# Side-chain replacements in a minibinder against a Paenibacillus short-chain dehydrogenase

A glutamate stands out in the binding site of this short-chain dehydrogenase from Paenibacillus: a charged residue in a strand otherwise rich in hydrophobic ones, with helices on either side. The binder is a 66-residue protein with four strands and a helix. All structures and effects described here come from computational prediction, and none has been measured.

Target sequence: MQLIRAFQEIKNTFGTIDVLEFSPHSGNVTTTSVLETTDESALQFFNNVVIGAINTARQVIPEMTERGEGALLFTSDLSAMSPSPMFGNSGIAMSGLRNYILSLHECLFPLGVFVGHLSISPLIKQGTSFDPDQVAEAWYNLYEKKTEAEDTFPKGIMQIIK

Starting binder sequence: MKKFEKKNEKGIWKFIDKENGILLIAYLSESGIKFVVVSYDEEVLEKRLEVAEFLGKKIKEEKEKK

Folding the sequences together gives this model.
């Protein structure tokens, strides 16, 4: 409701939106292990991540597809792609988000709208300083190829941890 | 009760819903690319805008080559 009004004001001010970036966060919801996950902890995480992504994407998709131009960029963590008993509710939500993103990419790619998923590793954050330019280069490489819907940062991390 | 706070400074519009933890930033980059960034975490906002600015420059360079 308030989100719809915010997007309406932005569209009135900008006319069009070129790029939507969505970076989900748990909010106040604690990550629970698979054995500790309840209906409440799962739904709360899911609402912040998956429903949040859907609601924001729906605000830009009709105009982008009509114009044949635009980009939707989604970030997640490794639980989207690498199941772990430590990430019960987050793993459910982030893998659901990943499915939505990949499905959306397939639908929107022929309509001229890029949809991308970048799974950012916490291991990189622990081992090196976060560098916005490097993250942006990862996004741009993905955007430039256009045929690939997702990547990790750093590239290839899934081969290392599996 | 103010769920969204609008601020227009140098092409930046902020919409903050503290009750639901939503931060929505509308940003006109120096390259003219119009971004909307949605995050629930204010602490990473500055880094998100830096990424958006860099990516916007790359996107505009690609469009100008056409």
């Amino acid at each position: 409701m308030q989100l719809i009004r915010a997007f309406q004001e932005i569209k009135n001010t900008f006319g069009t939106i070129d790029v939507l970036e969505f970076s989900p966060h748990s909010g106040n919801v604690t990550t629970t292990s698979v054995l500790e996950t309840t209906d409440e902890s799962a739904l709360q995480f899911f609402n912040n991540v998956v429903i949040g992504a859907i609601n924001t994407a729906r605000q830009v998709i009709p105009e982008m597809t009509e114009r044949g131009e635009g980009a939707l960029l989604f970030t997640s963590d490794l639980s989207a792609m690498s199941p772990s008993p430590m990430f019960g509710n987050s793993g459910i939500a982030m893998s659901g988000l990943r499915n939505y993103i990949l499905s959306l990419h397939e639908c929107l790619f022929p309509l001229g709208v890029f949809v991308g998923h970048l799974s950012i590793s916490p291991l990189i954050k622990q081992g090196t300083s976060f560098d916005p330019d490097q993250v942006a280069e990862a996004w741009y490489n993905l955007y430039e190829k256009k045929t690939e819907a997702e990547d990790t940062f750093p590239k290839g991390i899934m081969q290392i941890i599996k | 009760m103010k769920k969204f706070e609008k601020k227009n400074e140098k092409g930046i519009w902020k919409f903050i819903d503290k009750e639901n933890g939503i931060l929505l930033i509308a940003y006109l980059s120096e390259s003219g690319i119009k971004f909307v960034v949605v995050s629930y975490d204010e602490e990473v906002l500055e880094k998100r805008l830096e990424v958006a600015e860099f990516l916007g420059k790359k996107i505009k360079e690609e469009k100008e080559k056409k």

In the starting model, the binder's fourth strand pairs with the target strand that carries this glutamate, Glu21. The binder's sheet covers the target helix bearing Phe7 and Ile10, while its helix follows target residues Pro132 to Tyr143. Each variant is made from, and compared with, the best design so far.

## Val36 to Lys and Lys47 to Gln

Replacing Val36 with Lys and Lys47 with Gln is expected to hurt greatly. Binder Val36, in the pairing strand, originally nestles among target Phe7, Ile10, Ile17 and Leu20, while Lys47, in the helix, rests against target Phe130. The variant cannot be placed reliably on the target. A charge in that hydrophobic cluster is the likelier cause, although the replacements are not separated here.

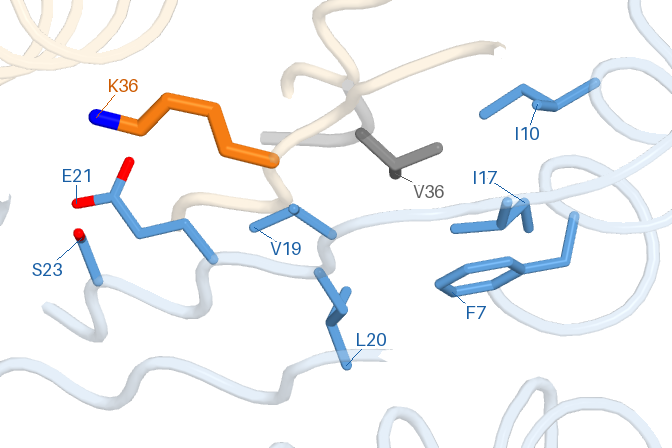
Val36 to Lys near target Phe7, Ile10, Ile17 and Leu20, with the old side chain gray, the new one orange and target residues blue. Dashes in these pictures mark polar contacts in a single prediction; the description keeps to bonds found in a majority of the models.

## Glu50 to Thr and Leu55 to Tyr

Glu50 to Thr, combined with Leu55 to Tyr, is expected to hurt. Both lie in the binder's helix, and Thr50 keeps the contact with target Pro132. Tyr55 retains the leucine's partners, target Trp139 and Tyr140, and also reaches Val19, Leu73 and Tyr143. The larger ring may crowd this space, but the contacts alone do not explain the loss.

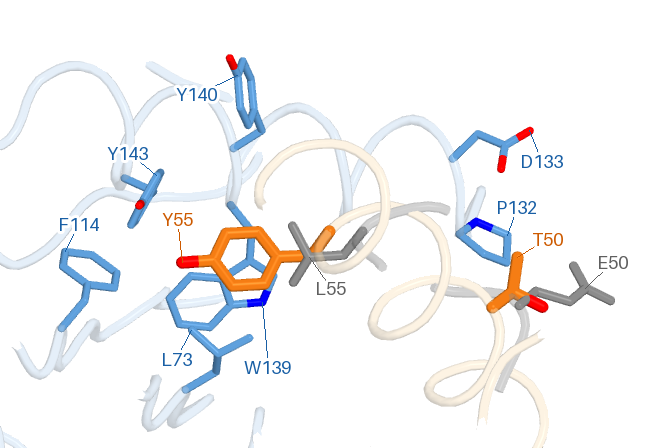
Leu55 to Tyr and Glu50 to Thr, with target Leu73, Pro132, Trp139, Tyr140 and Tyr143.

## Gly32 to Leu and Lys34 to Tyr

Changing Gly32 to Leu and Lys34 to Tyr is expected to hurt, and leaves the binder's placement uncertain. Gly32 only grazes target Asp18. Lys34, however, hydrogen-bonds to target Thr16 and the Phe14 backbone, and lies against the acidic Asp18. Losing this flexible, positive side chain could matter, as could adding bulk at the glycine.

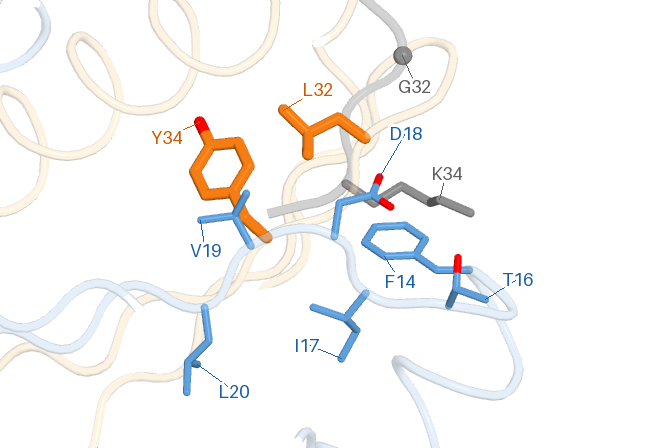
Lys34 to Tyr and Gly32 to Leu, laid onto the earlier design's pose beside target Phe14, Thr16 and Asp18.

## Val36 to Lys and Val38 to Leu

Val36 to Lys with Val38 to Leu is expected to hurt severely. Both valines belong to the pairing strand, where Val38 touches target Phe22 and forms backbone hydrogen bonds with Glu21 and Ser23. Again no dependable complex emerges. Lys36 is shared with the first variant, which strengthens the suspicion against it.

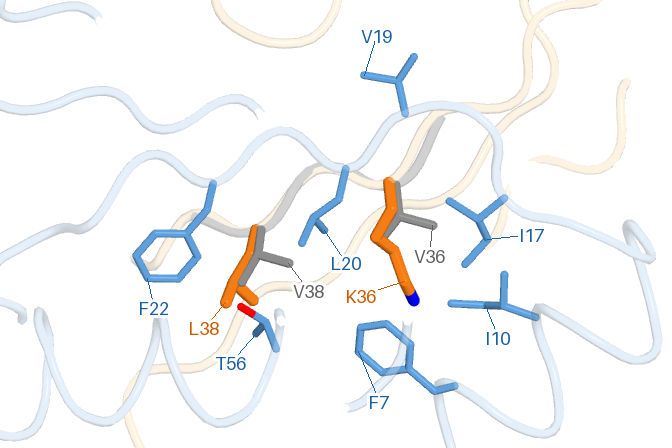
Val36 to Lys and Val38 to Leu, with target Phe7, Ile10, Leu20 and Phe22.

## Leu24 to Glu and Val38 to Ser

Leu24 to Glu plus Val38 to Ser is expected to make little difference. In the binder's third strand, Glu24 gives up the leucine's contacts with target Phe7 and Ile10. Ser38 loses target Phe22 but preserves the strand pairing and adds a hydrogen bond to the Glu21 backbone. Binder Leu23 and Tyr27 now reach target Leu3 and Ile10, perhaps in compensation. Neither replacement is kept.

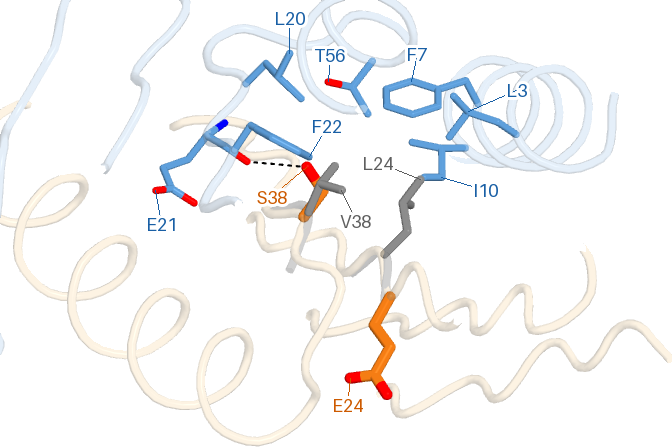
Val38 to Ser and Leu24 to Glu, with target Phe7, Ile10, Glu21 and Phe22.

## Ala52 to Met and Glu62 to Leu

Together, Ala52 to Met and Glu62 to Leu are expected to help, and this variant becomes the best design so far. Both are in the binder's helix. Ala52 has no consistent partner, whereas methionine reaches target Glu21 and Leu73. Glu62 only brushes the target, whereas leucine settles against Tyr140, Tyr143 and Glu144. Each plausibly adds nonpolar packing, and the credit cannot be divided between them.

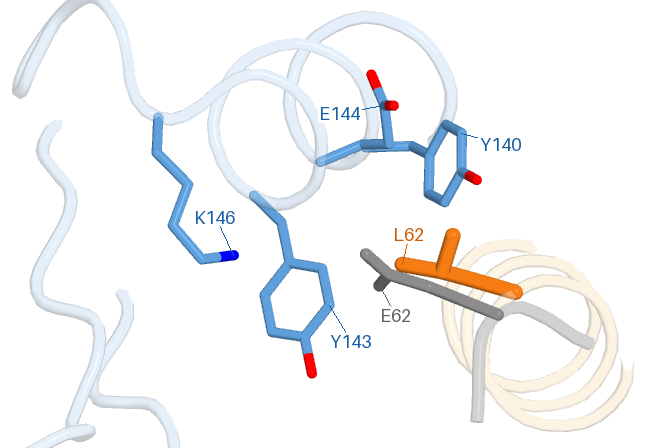
Glu62 to Leu, with target Tyr140, Tyr143, Glu144 and Lys146.

## Phe15 to Ala and Leu62 to Met

With Phe15 changed to Ala and Leu62 to Met, no appreciable change is expected. Met62 meets the same target residues as leucine. Ala15, in the second strand, loses target Ala6, Glu9 and Ile10, but binder Trp13 picks up those partners, which may mask the loss. Phe15 and Leu62 stay.

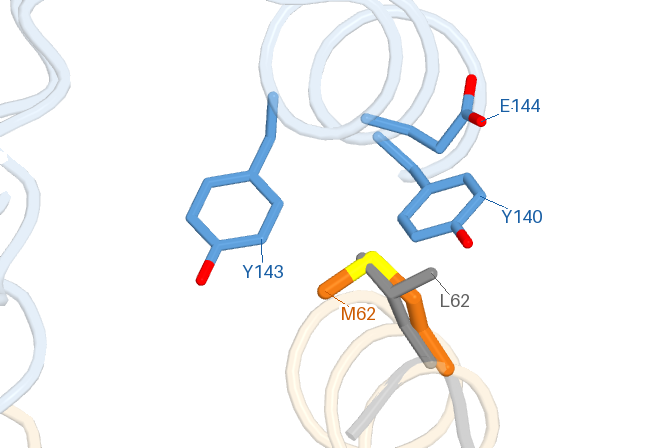
Leu62 to Met, with target Tyr140, Tyr143 and Glu144.

## Lys34 to Glu and Asp41 to Glu

The pair Lys34 to Glu and Asp41 to Glu is expected to hurt badly. Glu34 maintains the strand pairing, but loses the hydrogen bond to the target's Phe14 backbone and puts a negative charge near Asp18. In a binder loop, Glu41 gains hydrogen bonds to target His25 and Ser26, where aspartate only skims His25. Position 34 is the likelier culprit, since both variants that remove its lysine fare poorly.

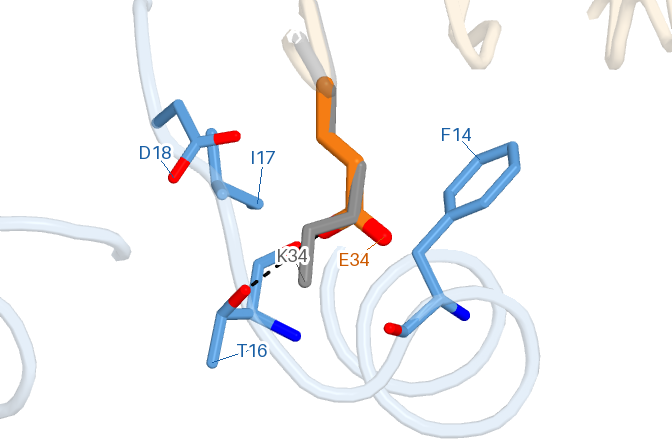
Lys34 to Glu, with target Phe14, Thr16, Ile17 and Asp18.

## Ile59 to Asp

On its own, Ile59 to Asp is expected to hurt a great deal. The isoleucine, in the binder's helix, lies against target Tyr143, whereas aspartate makes only glancing contact with Tyr140. Binder Leu62 also loses Tyr143, and Lys63 loses its salt bridge to target Glu69. A short, charged side chain apparently cannot hold this end of the helix against the aromatic surface.

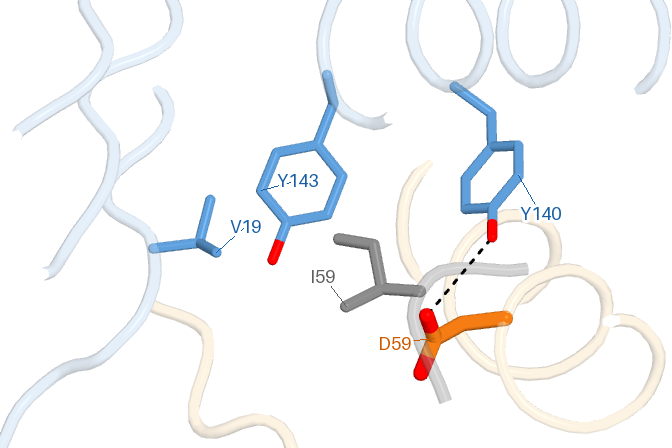
Ile59 to Asp, with target Val19, Tyr140 and Tyr143.

## Ile33 to Tyr and Val37 to Arg

Introducing Ile33 to Tyr and Val37 to Arg in the pairing strand is expected to hurt substantially. Tyr33 touches target Asp18, as isoleucine does. Arg37 forms a salt bridge with target Glu21, which valine scarcely reaches, but binder Arg48 loses its own bridge to that glutamate and Met52 loses target Leu73. The added arginine may crowd its neighbors, though Tyr33 could also contribute.

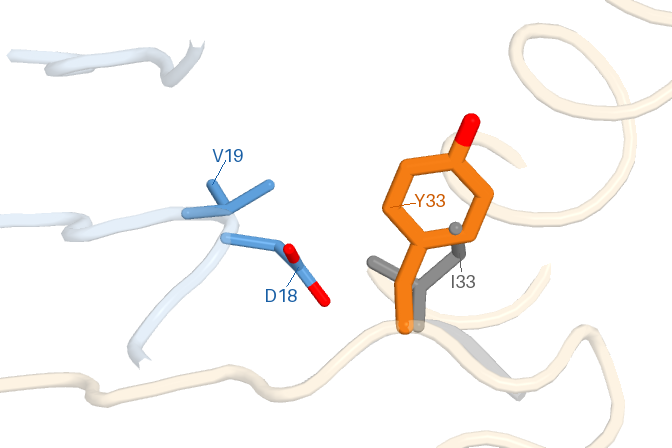
Ile33 to Tyr, with target Asp18 and Val19.

## Leu28 to Ala and Lys47 to Asp

Leu28 to Ala alongside Lys47 to Asp is expected to be neutral, and neither is retained. Position 28, in the third strand, is only marginally in contact with target Phe14 either way. Asp47 rests against target Phe130, which the lysine merely grazes in the current model. Tolerance of a charge reversal suggests that position 47 is peripheral.

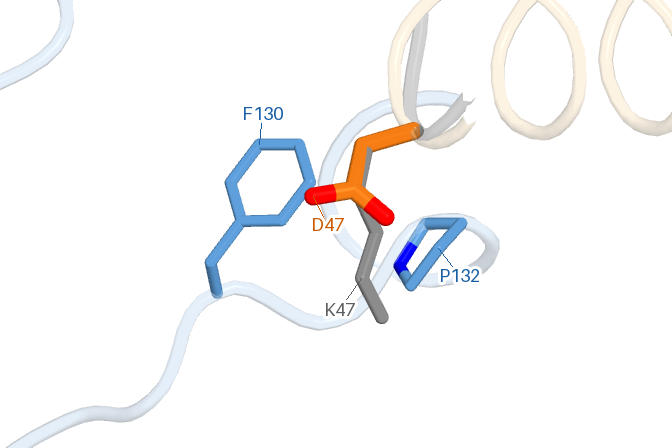
Lys47 to Asp, with target Phe130 and Pro132.

## Arg48 to Gln

The single replacement Arg48 to Gln is expected to help, giving a new best design so far. From the binder's helix, arginine forms a salt bridge with target Glu21 and a hydrogen bond with Ser23. Glutamine hydrogen-bonds to both and also fits against Ser23. A shorter, neutral amide may satisfy these polar groups at a lower cost in crowding or lost hydration.

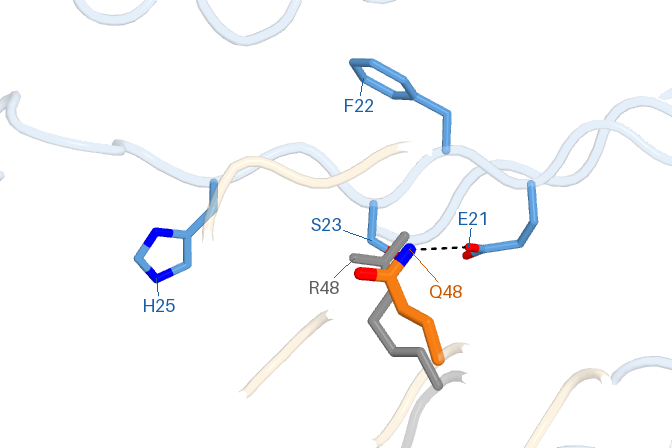
Arg48 to Gln, with target Glu21, Phe22, Ser23 and His25.

## Lys6 to Glu

Lys6 to Glu is expected to leave binding essentially unchanged, and is not adopted. This first-strand lysine forms a salt bridge with target Glu9 in the starting model, but in the present comparison neither side chain has a persistent partner. That bridge therefore seems dispensable.

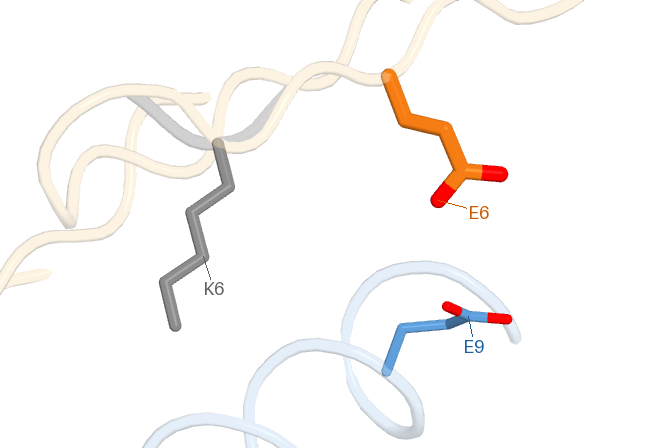
Lys6 to Glu near target Glu9, with the old binder laid onto the new pose.

## Val36 to Lys and Val38 to Leu, with Met52, Leu62 and Gln48 present

In this background, Val36 to Lys and Val38 to Leu are expected to hurt heavily. Beforehand, Val36 occupies its hydrophobic cluster and Val38 touches target Phe22 and Thr56. Afterward, the binder has no trustworthy position. The gains along its helix evidently cannot offset these changes to the pairing strand.

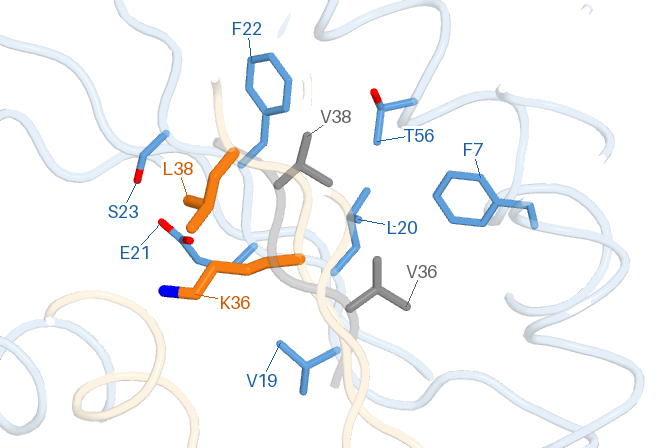
Val36 to Lys and Val38 to Leu, laid onto the earlier design's pose beside target Phe7, Leu20, Phe22 and Thr56.

## Val51 to Tyr and Lys63 to Arg

Val51 to Tyr and Lys63 to Arg, both in the binder's helix, are together expected to hurt. Tyr51 keeps the valine's contacts with target Phe130, Pro132, Val135 and Ala136, reaches Trp139 and hydrogen-bonds to Glu21. Arg63 keeps the salt bridge to target Glu69 and adds one to Asp18. These gains do not explain the outcome. Binder contacts with target Thr13, Phe14 and Glu137 are lost elsewhere, so the extra bulk may shift the fit.

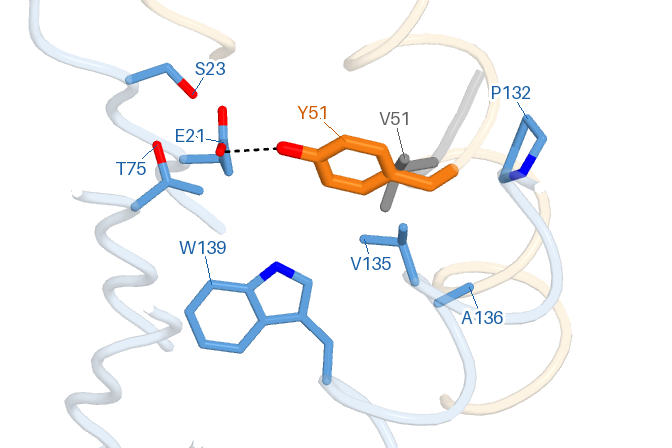
Val51 to Tyr, with target Glu21, Pro132, Val135, Ala136 and Trp139.

## Trp13 to Glu and Phe54 to Val

Replacing Trp13 with Glu and Phe54 with Val is expected to help, and both enter the best design so far. Glu13, in the second strand, preserves the tryptophan's contacts with target Thr13 and Phe14, despite approaching the like-charged Glu9. In the helix, Val54 sits against target Ala136, whereas phenylalanine leans on Pro132 and Asp133. Binder Ser39 also gains a hydrogen bond to the target's Ser23 backbone. Smaller side chains may let the binder seat better, but neither replacement is tested alone.

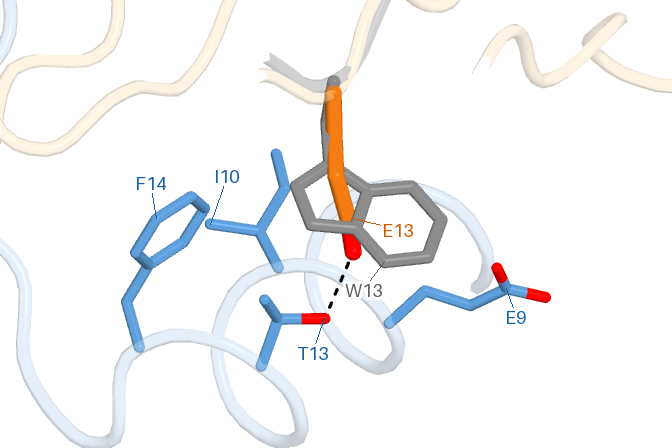
Trp13 to Glu, with target Glu9, Ile10, Thr13 and Phe14.

## Val38 to Leu and Lys47 to Gln

When Val38 goes to Leu and Lys47 to Gln, the combination is expected to hurt. Leu38 keeps the strand pairing and target Phe22, and extends to Leu20 and Thr56. Gln47 keeps target Phe130 but loses Ile124, and binder Glu43 parts from target Lys125 and Gln126. Because earlier variants tolerate Asp47 and the small Ser38, excess bulk at position 38 is a reasonable, though unproven, explanation.

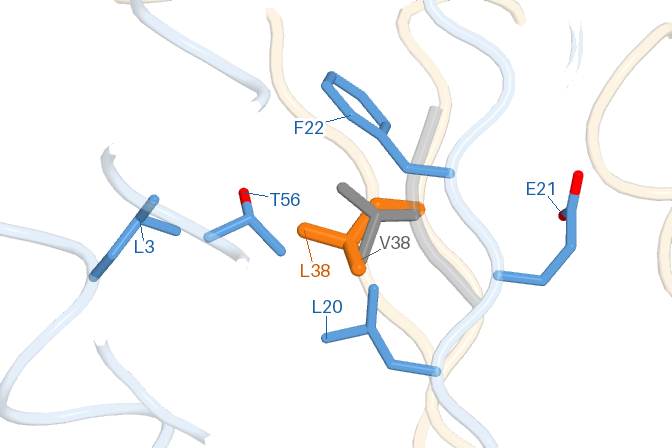
Val38 to Leu, with target Leu20, Glu21, Phe22 and Thr56.

## Val36 to Lys

Val36 to Lys alone is expected to hurt greatly. Here the lysine is modelled among the valine's partners, target Phe7, Ile10, Ile17 and Leu20, with its backbone pairing intact. The penalty thus probably comes from burying a long, charged side chain with no countercharge. This replacement could by itself account for the large losses in the earlier variants containing it.

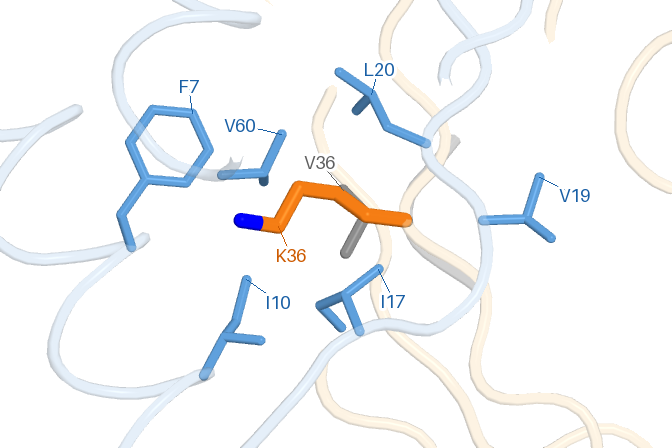
Val36 to Lys, with target Phe7, Ile10, Ile17, Leu20 and Val60.

## The final design

The best design overall carries Trp13 to Glu, Arg48 to Gln, Ala52 to Met, Phe54 to Val and Glu62 to Leu. It is predicted to bind far better than the starting design, with a confidently modelled interface.

Final binder sequence: MKKFEKKNEKGIEKFIDKENGILLIAYLSESGIKFVVVSYDEEVLEKQLEVMEVLGKKIKELKEKK

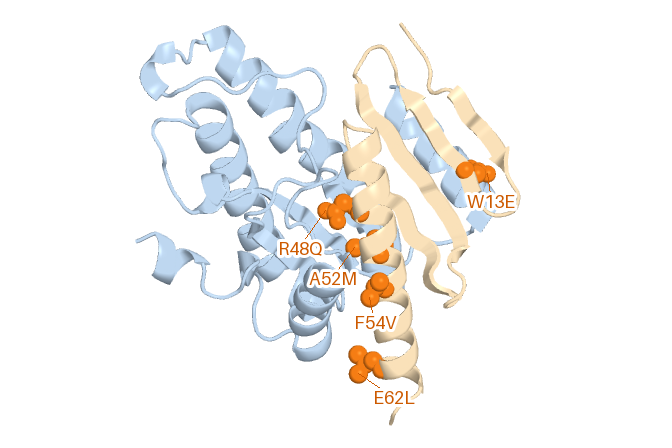
The whole final complex, with the target pale blue, the binder pale orange and side chains that differ from the start as orange spheres.

## What this target wants from a binder

The predictions favor a binder strand paired with target Val19 to Ser23. That strand does best with a compact hydrophobic residue at position 36, facing target Phe7, Ile10, Ile17 and Leu20. Paired replacements also point, less firmly, to lysine at 34 beside target Asp18 and a small residue at 38.

Along the binder's helix, they favor a neutral hydrogen-bonding glutamine at 48 for target Glu21 and Ser23, and hydrophobic isoleucine at 59 against target Tyr143. Met52 with Leu62 suits the surface from target Leu73 to Tyr140 and Tyr143, and the preferred designs have moderate aliphatic residues at 51, 54 and 55. Binder positions 6, 28 and 47 appear permissive.

The clearest changes to avoid are lysine at 36 and aspartate at 59, which put charges against hydrophobic surfaces. Variants with glutamate at 34, arginine at 37 or tyrosine at 51 or 55 are also disfavored, though each carries another replacement. Overall, the predictions favor side chains matched to the available space and polarity over larger ones that simply touch more of the target.